A binder to this site on a histidine kinase from Oceanospirillum faces a mixed chemical problem. The site's helices and loops place hydrophobic side chains next to charged ones, so covering the oily patches risks stripping water from charges that then need new partners.

The target sequence is: MEPIFVPDSEQVRRWLNEGSTTNFVCEHCDGLHLTDLQQLDGVLDSRIFVESDHLYITSELEIRPTALLPMTIELSRMNVAFPHIKLFLEVTDESLPKLIIMDTLHTRAGVSFSQFRHFLLTTMETTRQLVTDCQEMGILTYPDQGESEEDDESESVSLH

The starting binder, a nanobody (VHH), is: EVQLVESGGGVVQPGRSLRLSCAASGFTLSKASMHWVRQAPGKGLEWIGNIIGSSLINYNPSLKSLVTISRDDSTNTLYLQMNSLRAEDTAIYYCAKAKYFDDYSDDPDALDYWGKGTLVTVSS

A model of the two together, with the target as the first chain:
Amino acid sequence: MEPIFVPDSEQVRRWLNEGSTTNFVCEHCDGLHLTDLQQLDGVLDSRIFVESDHLYITSELEIRPTALLPMTIELSRMNVAFPHIKLFLEVTDESLPKLIIMDTLHTRAGVSFSQFRHFLLTTMETTRQLVTDCQEMGILTYPDQGESEEDDESESVSLH
Amino acid sequence: EVQLVESGGGVVQPGRSLRLSCAASGFTLSKASMHWVRQAPGKGLEWIGNIIGSSLINYNPSLKSLVTISRDDSTNTLYLQMNSLRAEDTAIYYCAKAKYFDDYSDDPDALDYWGKGTLVTVSS
């Protein structure tokens, strides 16, 4: 009988390591980074966040600003096609728009390693498919370079 | 491999209607910006309109009252409905796919993949 817990971040990290899922923490950010997802072309960030009664995985894809309207129209159909995933757009004044891929596991009743592992692998598989779909649509700006939002050389003129 | 095959052309009488089809393979229409373009004899390319994804449709303003673009996802087929046809609507009609899902451009030079076209002749 596999033990069940309400996991904290340390337990989740032990489970990631037990399953050989490459991960890291960074000094200036929250959560556990998922290396395999962050390496995908067009993914800015992918992390697990652990709260007291749930955990969630988010992956962030930077999209071209001209894709906002068409993606807004298509999101409902895409959410139906991937019913365990939340897809939504995040718009701020400081950066290019992002498509967020999110999945949540409720943990208050306790979760085993096998249940966590199944959630993790299922979410990762769906995320890979969604990233592939976005690459095929041509809506992503760039892979994980520090300059991924700047792909326009024709507007190099600076006004002072 | 992206392939586009137009059909439904032929000889029709003035005032009649005609529906053209474009069967797409190698990609899903809902992930693309799809365009209709025509070329009349001795003339340049004329952009008719596009559909981006499932329902974002734009038309050439001069043709807007005469045409309707639609699609059928179950058959991955794009349609052009043309009404009240005139002799000046005689042309080769092409469907084309843009590189980007969010391509709004009415510039035929921005289109990556083209079908072979289907000839429509409006004649008595």
């Amino acid at each position: 009988m596999e033990p069940i817990f309400v996991p904290d971040s340390e337990q989740v990290r032990r489970w990631l390591n037990e399953g050989s899922t490459t991960n890291f923490v960074c000094e200036h950010c929250d959560g556990l980074h998922l290396t395999d997802l962050q390496q995908l072309d067009g993914v800015l960030d992918s992390r697990i966040f652990v709260e007291s009664d749930h955990l969630y995985i988010t992956s962030e894809l930077e999209i071209r600003p001209t894709a906002l309207l068409p993606m807004t129209i298509e999101l409902s159909r895409m959410n139906v096609a991937f019913p365990h995933i939340k897809l939504f757009l995040e718009v701020t004044d400081e950066s290019l728009p992002k498509l967020i891929i999110m999945d949540t596991l409720h943990t208050r009743a306790g979760v085993s390693f096998s249940q966590f592992r199944h959630f993790l692998l299922t979410t990762m598989e769906t995320t890979r498919q969604l990233v592939t779909d976005c690459q095929e649509m041509g809506i992503l700006t760039y892979p994980d370079q520090g300059e991924s939002e700047e792909d326009d050389e024709s507007e190099s003129v600076s006004l002072h | 491999e992206v392939q586009l095959v137009e059909s439904g052309g032929g000889v029709v009488q003035p005032g009649r209607s005609l529906r053209l089809s474009c069967a797409a393979s190698g990609f899903t229409l809902s992930k693309a910006s799809m365009h209709w373009v025509r070329q009349a004899p001795g003339k340049g390319l004329e952009w008719i309109g596009n559909i981006i994804g499932s329902s974002l449709i734009n038309y050439n303003p001069s043709l807007k009252s005469l045409v309707t673009i639609s699609r059928d996802d179950s058959t991955n087929t794009l349609y052009l409905q043309m009404n009240s046809l005139r002799a000046e609507d005689t042309a080769i009609y092409y469907c084309a796919k843009a590189k980007y899902f969010d391509d709004y451009s009415d510039d035929p030079d921005a289109l990556d993949y083209w079908g072979k076209g289907t000839l429509v002749t409006v004649s008595s």

The structures and the effects on binding are all computational predictions, not measured in any experiment. Residues are numbered sequentially along each chain, not by an antibody scheme, and CDR1 to CDR3 are the nanobody's binding loops. Each mutant is made from and compared with the incumbent, the best design so far.

What happens when L29F in CDR1 is paired with L56I in CDR2? The mutant is less likely to bind, by the model, and the starting design stays. Binder L29 has no stable contact, while L56 rests against target I73. The mutant cannot be placed reliably on the target, so either the bulkier ring at 29 or the altered branching at 56 could be responsible.

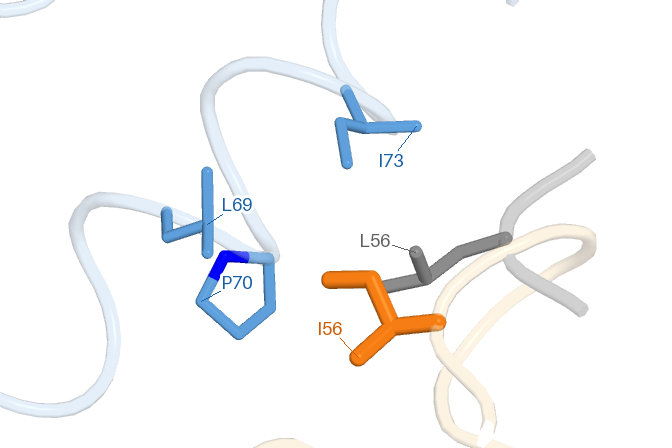
L56I is shown with target L69, P70 and I73, with the old side chain in gray, the new one in orange and target residues in blue. Throughout, dashed lines are the polar contacts of just the one model drawn; the text goes by what most predictions agree on, which may be fewer bonds.

How do F101N and D102F in CDR3 fare together? The model finds binding far less likely, and both are dropped. Binder F101 lies against target P70, M71, E74, M137 and I139, and its backbone hydrogen-bonds to that of M137. Binder D102 forms a salt bridge with target R64 and a hydrogen bond with T66. No dependable pose emerges, plausibly because the pair removes both a central hydrophobic ring and a matched charge.

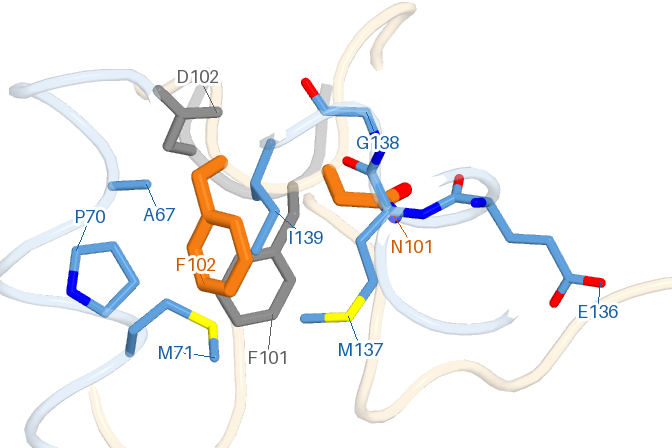
F101N and D102F are shown with target A67, P70, M71 and E136 to I139.

What does S54Y do in CDR2? It makes predicted binding less likely, and the incumbent stands. Binder S54 hydrogen-bonds to target E74 through both backbone and side chain. Tyrosine also carries a hydroxyl, but probably holds it too far out to do the same job, although the mutant's placement is too uncertain to show this.

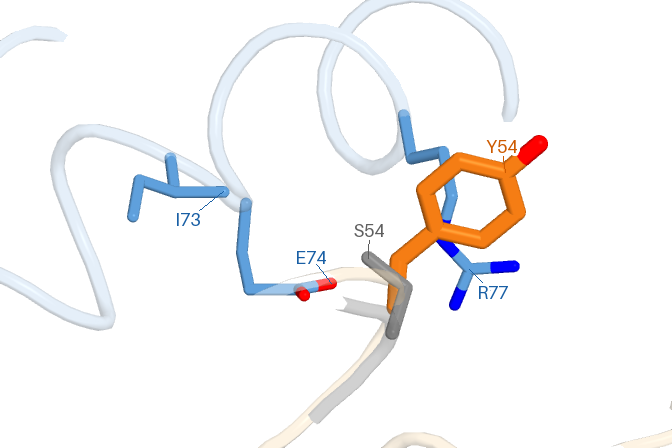
S54Y appears beside target I73, E74 and R77.

What about S54L at the same position? This mutant is far less likely to bind, by the model, and is set aside. Leucine has no hydroxyl to offer target E74, and may put hydrocarbon against a charge that prefers water or a polar partner. No clear binding arrangement is found.

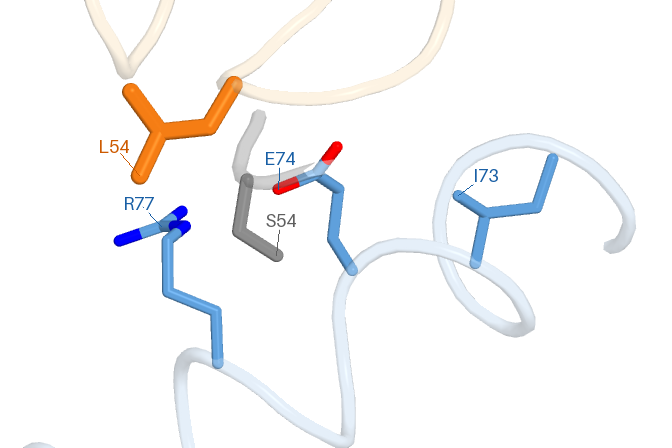
S54L appears beside target I73, E74 and R77.

What follows from K31L in CDR1 with Y100N in CDR3? Binding becomes more likely in the model, and this mutant is the new incumbent. Binder L31 gives up lysine's salt bridges to target D133 and E136, and instead nestles against those residues and M137. N100 touches target R64 and G138, as the tyrosine does. Elsewhere, binder T28 gains a backbone hydrogen bond to target E136, while binder I52 loses touch with target P70. Exposed salt bridges often contribute little, so packing may be the better trade, but neither mutation can be credited alone.

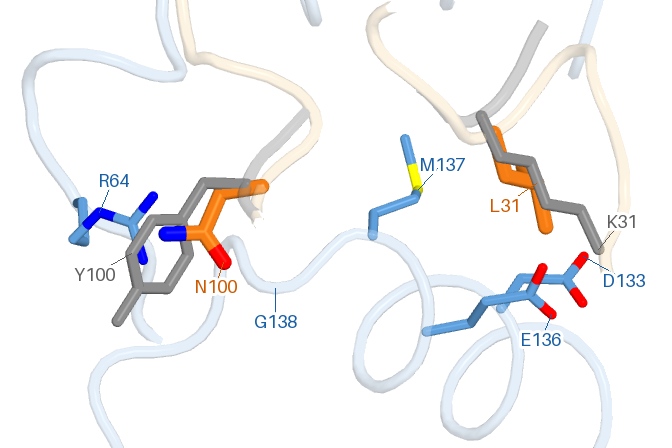
K31L and Y100N are shown with target R64, D133, E136, M137 and G138.

How does CDR2 respond to S54R with S55K? The model rates this mutant far less likely to bind, so both serines stay. In the incumbent, S54 hydrogen-bonds to target R77 as well as E74, while S55 only grazes target I73 and E74. Positive charges might seem suited to E74, but long side chains may crowd the spot and repel R77. There is no trustworthy pose to confirm this.

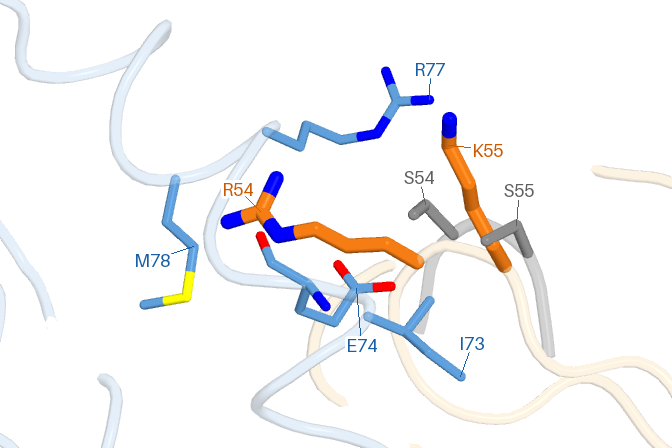
S54R and S55K are shown with target I73, E74, R77 and M78.

What is the effect of A32S in CDR1? The mutant is more likely to bind, by the model, and becomes the incumbent. Neither alanine nor serine here makes lasting contact with the target, but binder T28 gains a side-chain hydrogen bond to target E136. The effect may be indirect, through the way the loop sits.

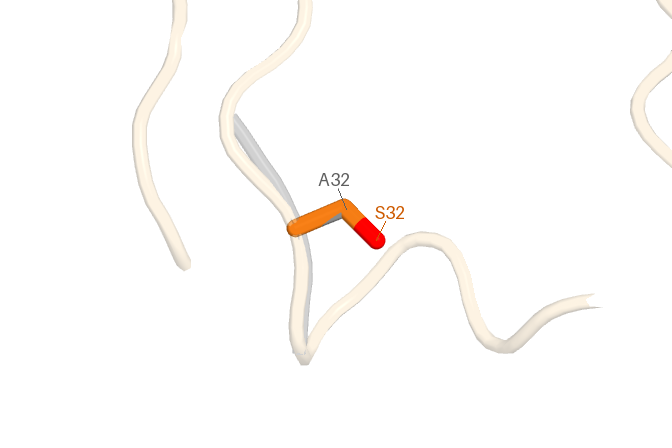
A32S is shown with no target residue close enough to draw.

What does S105G do in CDR3? The modelled likelihood of binding is about the same, and the incumbent is kept. Glycine allows the backbone more freedom, but neither residue steadily engages the target.

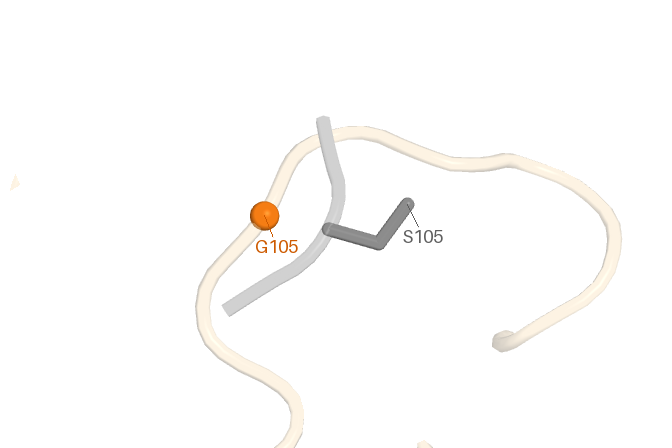
S105G is shown with no target residue in range.

What if L31K restores the CDR1 lysine while S55T alters CDR2? Binding is predicted to be far less likely, and neither is adopted. Binder K31 regains its salt bridges to target D133 and E136, and T55, like serine, merely brushes target I73. The result fits a preference for leucine at 31, though threonine may share the blame. Restored salt bridges do not guarantee a better design.

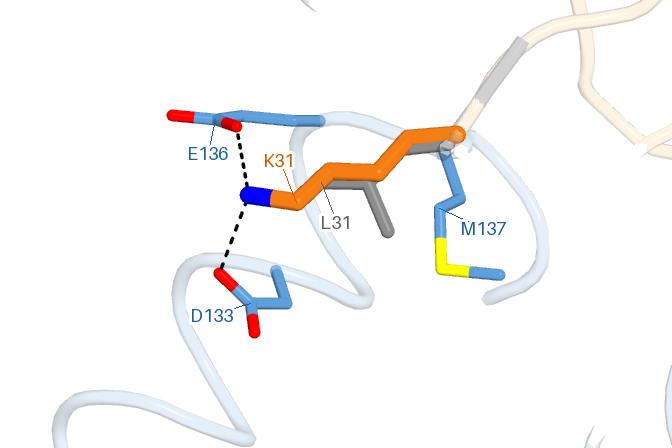
L31K appears with target D133, E136 and M137.

How does D103Y in CDR3 fare? It leaves the design about as likely to bind, by the model, so the incumbent stays. A negative charge gives way to an aromatic ring, but neither side chain holds a consistent contact with the target.

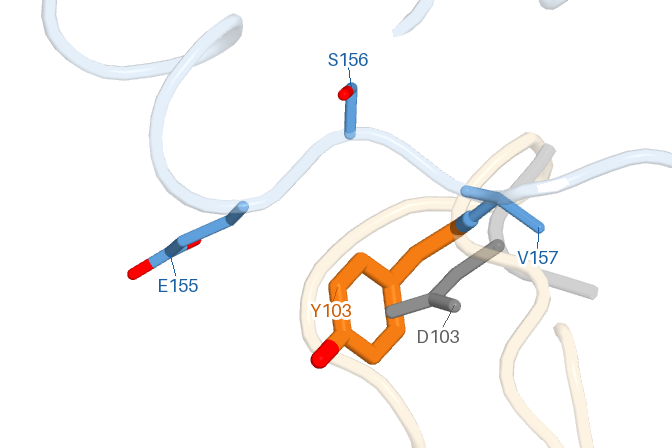
D103Y appears with target E155, S156 and V157.

What does the same swap do one position earlier, as D102Y? The model makes this mutant far less likely to bind, and it is discarded. Binder D102 pairs with target R64, hydrogen-bonds to T66 and fits against T66 and A67. Tyrosine lacks the charge and probably needs more room, and the mutant settles into no reliable pose.

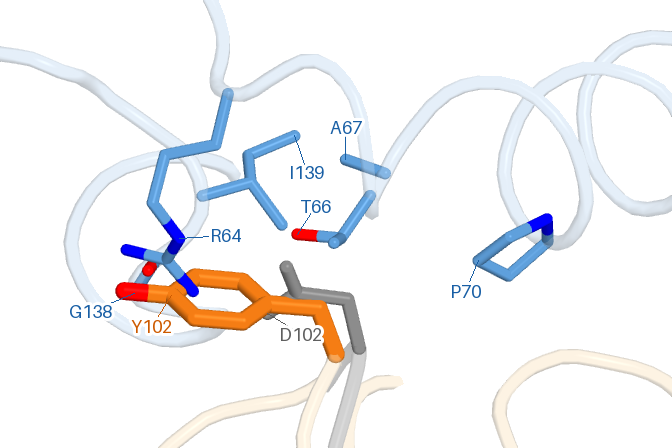
D102Y is shown with target R64, T66, A67, P70, G138 and I139.

What happens when D103Y and S105G are combined? Together they make binding more likely, by the model, and both enter the incumbent. Neither position gains a steady contact, but their neighbors do: binder D102 now also packs against target R64, and binder Y104 reaches target L69. Since each mutation alone is neutral, the pair may act jointly to adjust the shape of CDR3.

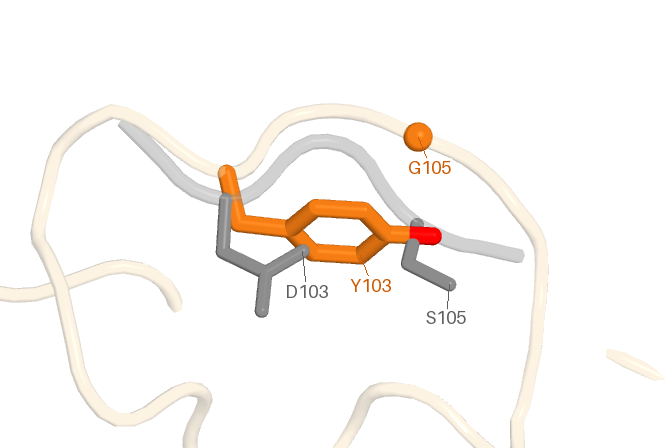
D103Y and S105G are shown with no target residue near enough to include.

What comes of F27Y in CDR1 with S54K in CDR2? This mutant is far less likely to bind in the model and goes no further. Binder F27 only skims target E136, whereas S54 hydrogen-bonds to target E74 and R77. The other mutants at 54 make the lysine the likelier cause, but with paired mutations and no credible pose, that remains an inference.

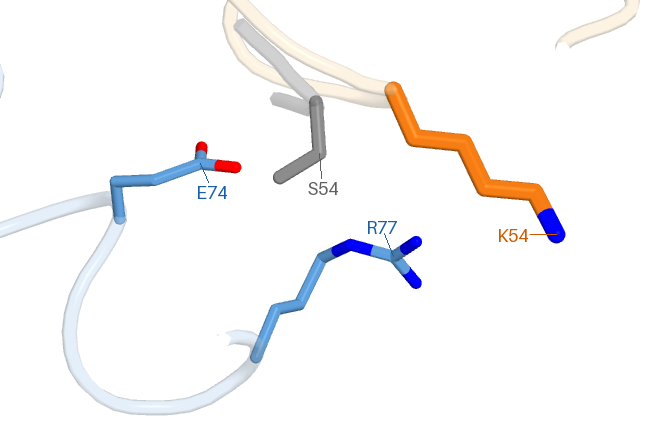
S54K appears beside target E74 and R77.

How does L56N in CDR2 compare with the incumbent? Predicted binding is far less likely, so leucine stays. Binder L56 covers target P70 and I73, both nonpolar. Asparagine is similar in size but polar, and would presumably shed water there without finding hydrogen bonds in return. The mutant's position on the target is unresolved.

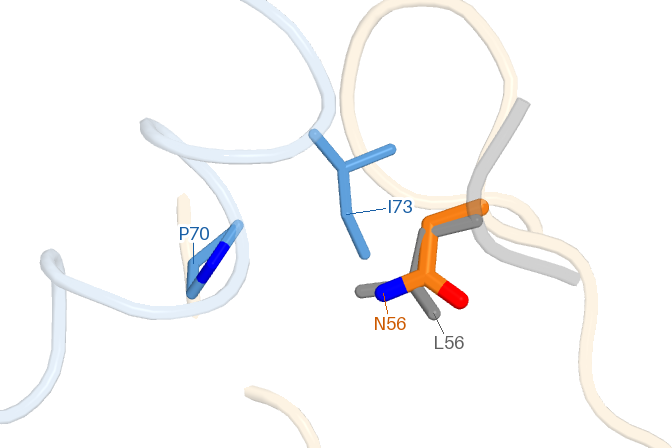
L56N appears beside target P70 and I73.

What do T28N and L31F do to CDR1? They leave the nanobody less likely to bind, by the model, and are not kept. N28 loses the backbone hydrogen bond to target E136. F31 still touches target M137, but trades D133 and E136 for E74 and M78. In CDR2, S54 stops packing against target R77, and L56 shifts from target P70 to L69. The lost bond, the larger ring or both may unsettle the fit.

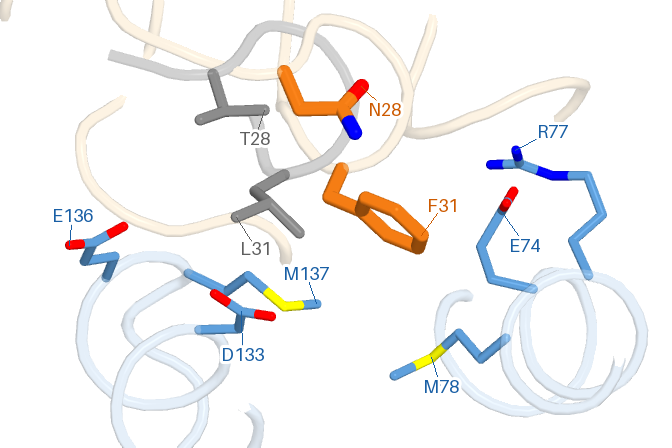
T28N and L31F are shown with target E74, R77, M78, D133, E136 and M137.

What about Y104D in CDR3? The model judges binding less likely, and the tyrosine remains. Its ring lies against target L69 and P70, while aspartate makes no persistent contact. Other packing is lost too: binder L56 with target P70, binder F101 with target M71, and binder D102 with target R64. A short, charged side chain seems a poor match for this oily patch, and the ring may also brace its neighbors.

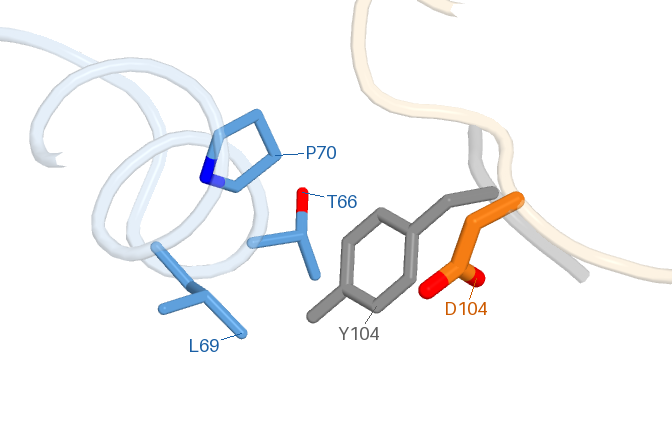
Y104D appears with target T66, L69 and P70.

How does D102Y fare now that CDR3 carries Y103 and G105? Again the mutant is far less likely to bind, by the model, and aspartate stays. The nanobody adopts a different pose, with Y102 against target E74, M78 and M137. These contacts apparently do not make up for the lost salt bridge to target R64 and hydrogen bond to T66.

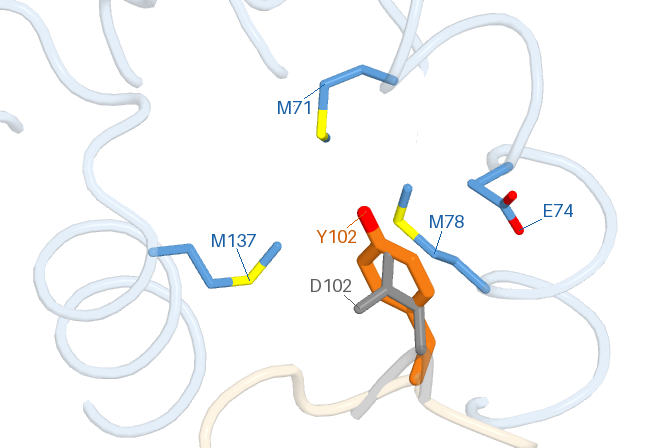
D102Y is shown with target M71, E74, M78 and M137.

What does L56W do in CDR2? It makes binding more likely, by the model, and the mutant becomes the incumbent. Tryptophan keeps leucine's contacts with target P70 and I73 and extends to L69. Its broad ring probably buries more of this hydrophobic surface, a reading that also fits the poor showing of asparagine.

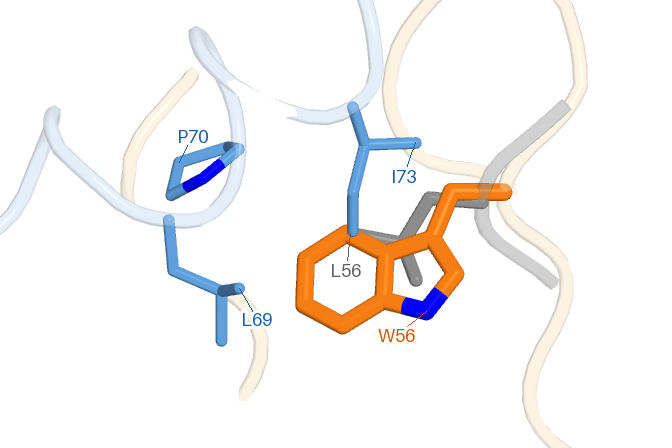
L56W appears with target L69, P70 and I73.

The best design overall carries K31L, A32S, L56W, Y100N, D103Y and S105G. By the model, it is far more likely to bind than the starting nanobody, and its interface is predicted with confidence.

Its sequence is: EVQLVESGGGVVQPGRSLRLSCAASGFTLSLSSMHWVRQAPGKGLEWIGNIIGSSWINYNPSLKSLVTISRDDSTNTLYLQMNSLRAEDTAIYYCAKAKNFDYYGDDPDALDYWGKGTLVTVSS

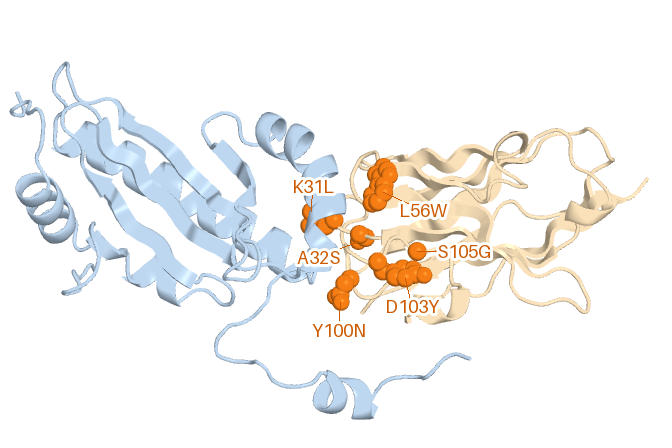
The whole final complex shows the target in pale blue and the binder in pale orange, with side chains that differ from the start as orange spheres.

For this target, the predictions favor aromatic rings over the hydrophobic surface and short polar side chains at the neighboring charges. Binder F101 spans target P70, M71, M137 and I139, while W56 and Y104 cover target L69 and P70, with W56 also reaching I73. Binder position 102 favors aspartate, matched to target R64 and T66, and position 54 favors a small hydrogen-bonding serine beside target E74 and R77. In CDR1, the favored arrangement has T28 hydrogen-bonded to target E136 and L31 against target D133, E136 and M137, although neither position is tested alone. Residues without steady contacts also matter, as A32S and the pairing of D103Y with S105G suggest.

The predictions argue against bulky or positively charged side chains at binder position 54, aromatic rings at 102, and small polar or charged replacements at 56, 104 and probably 101.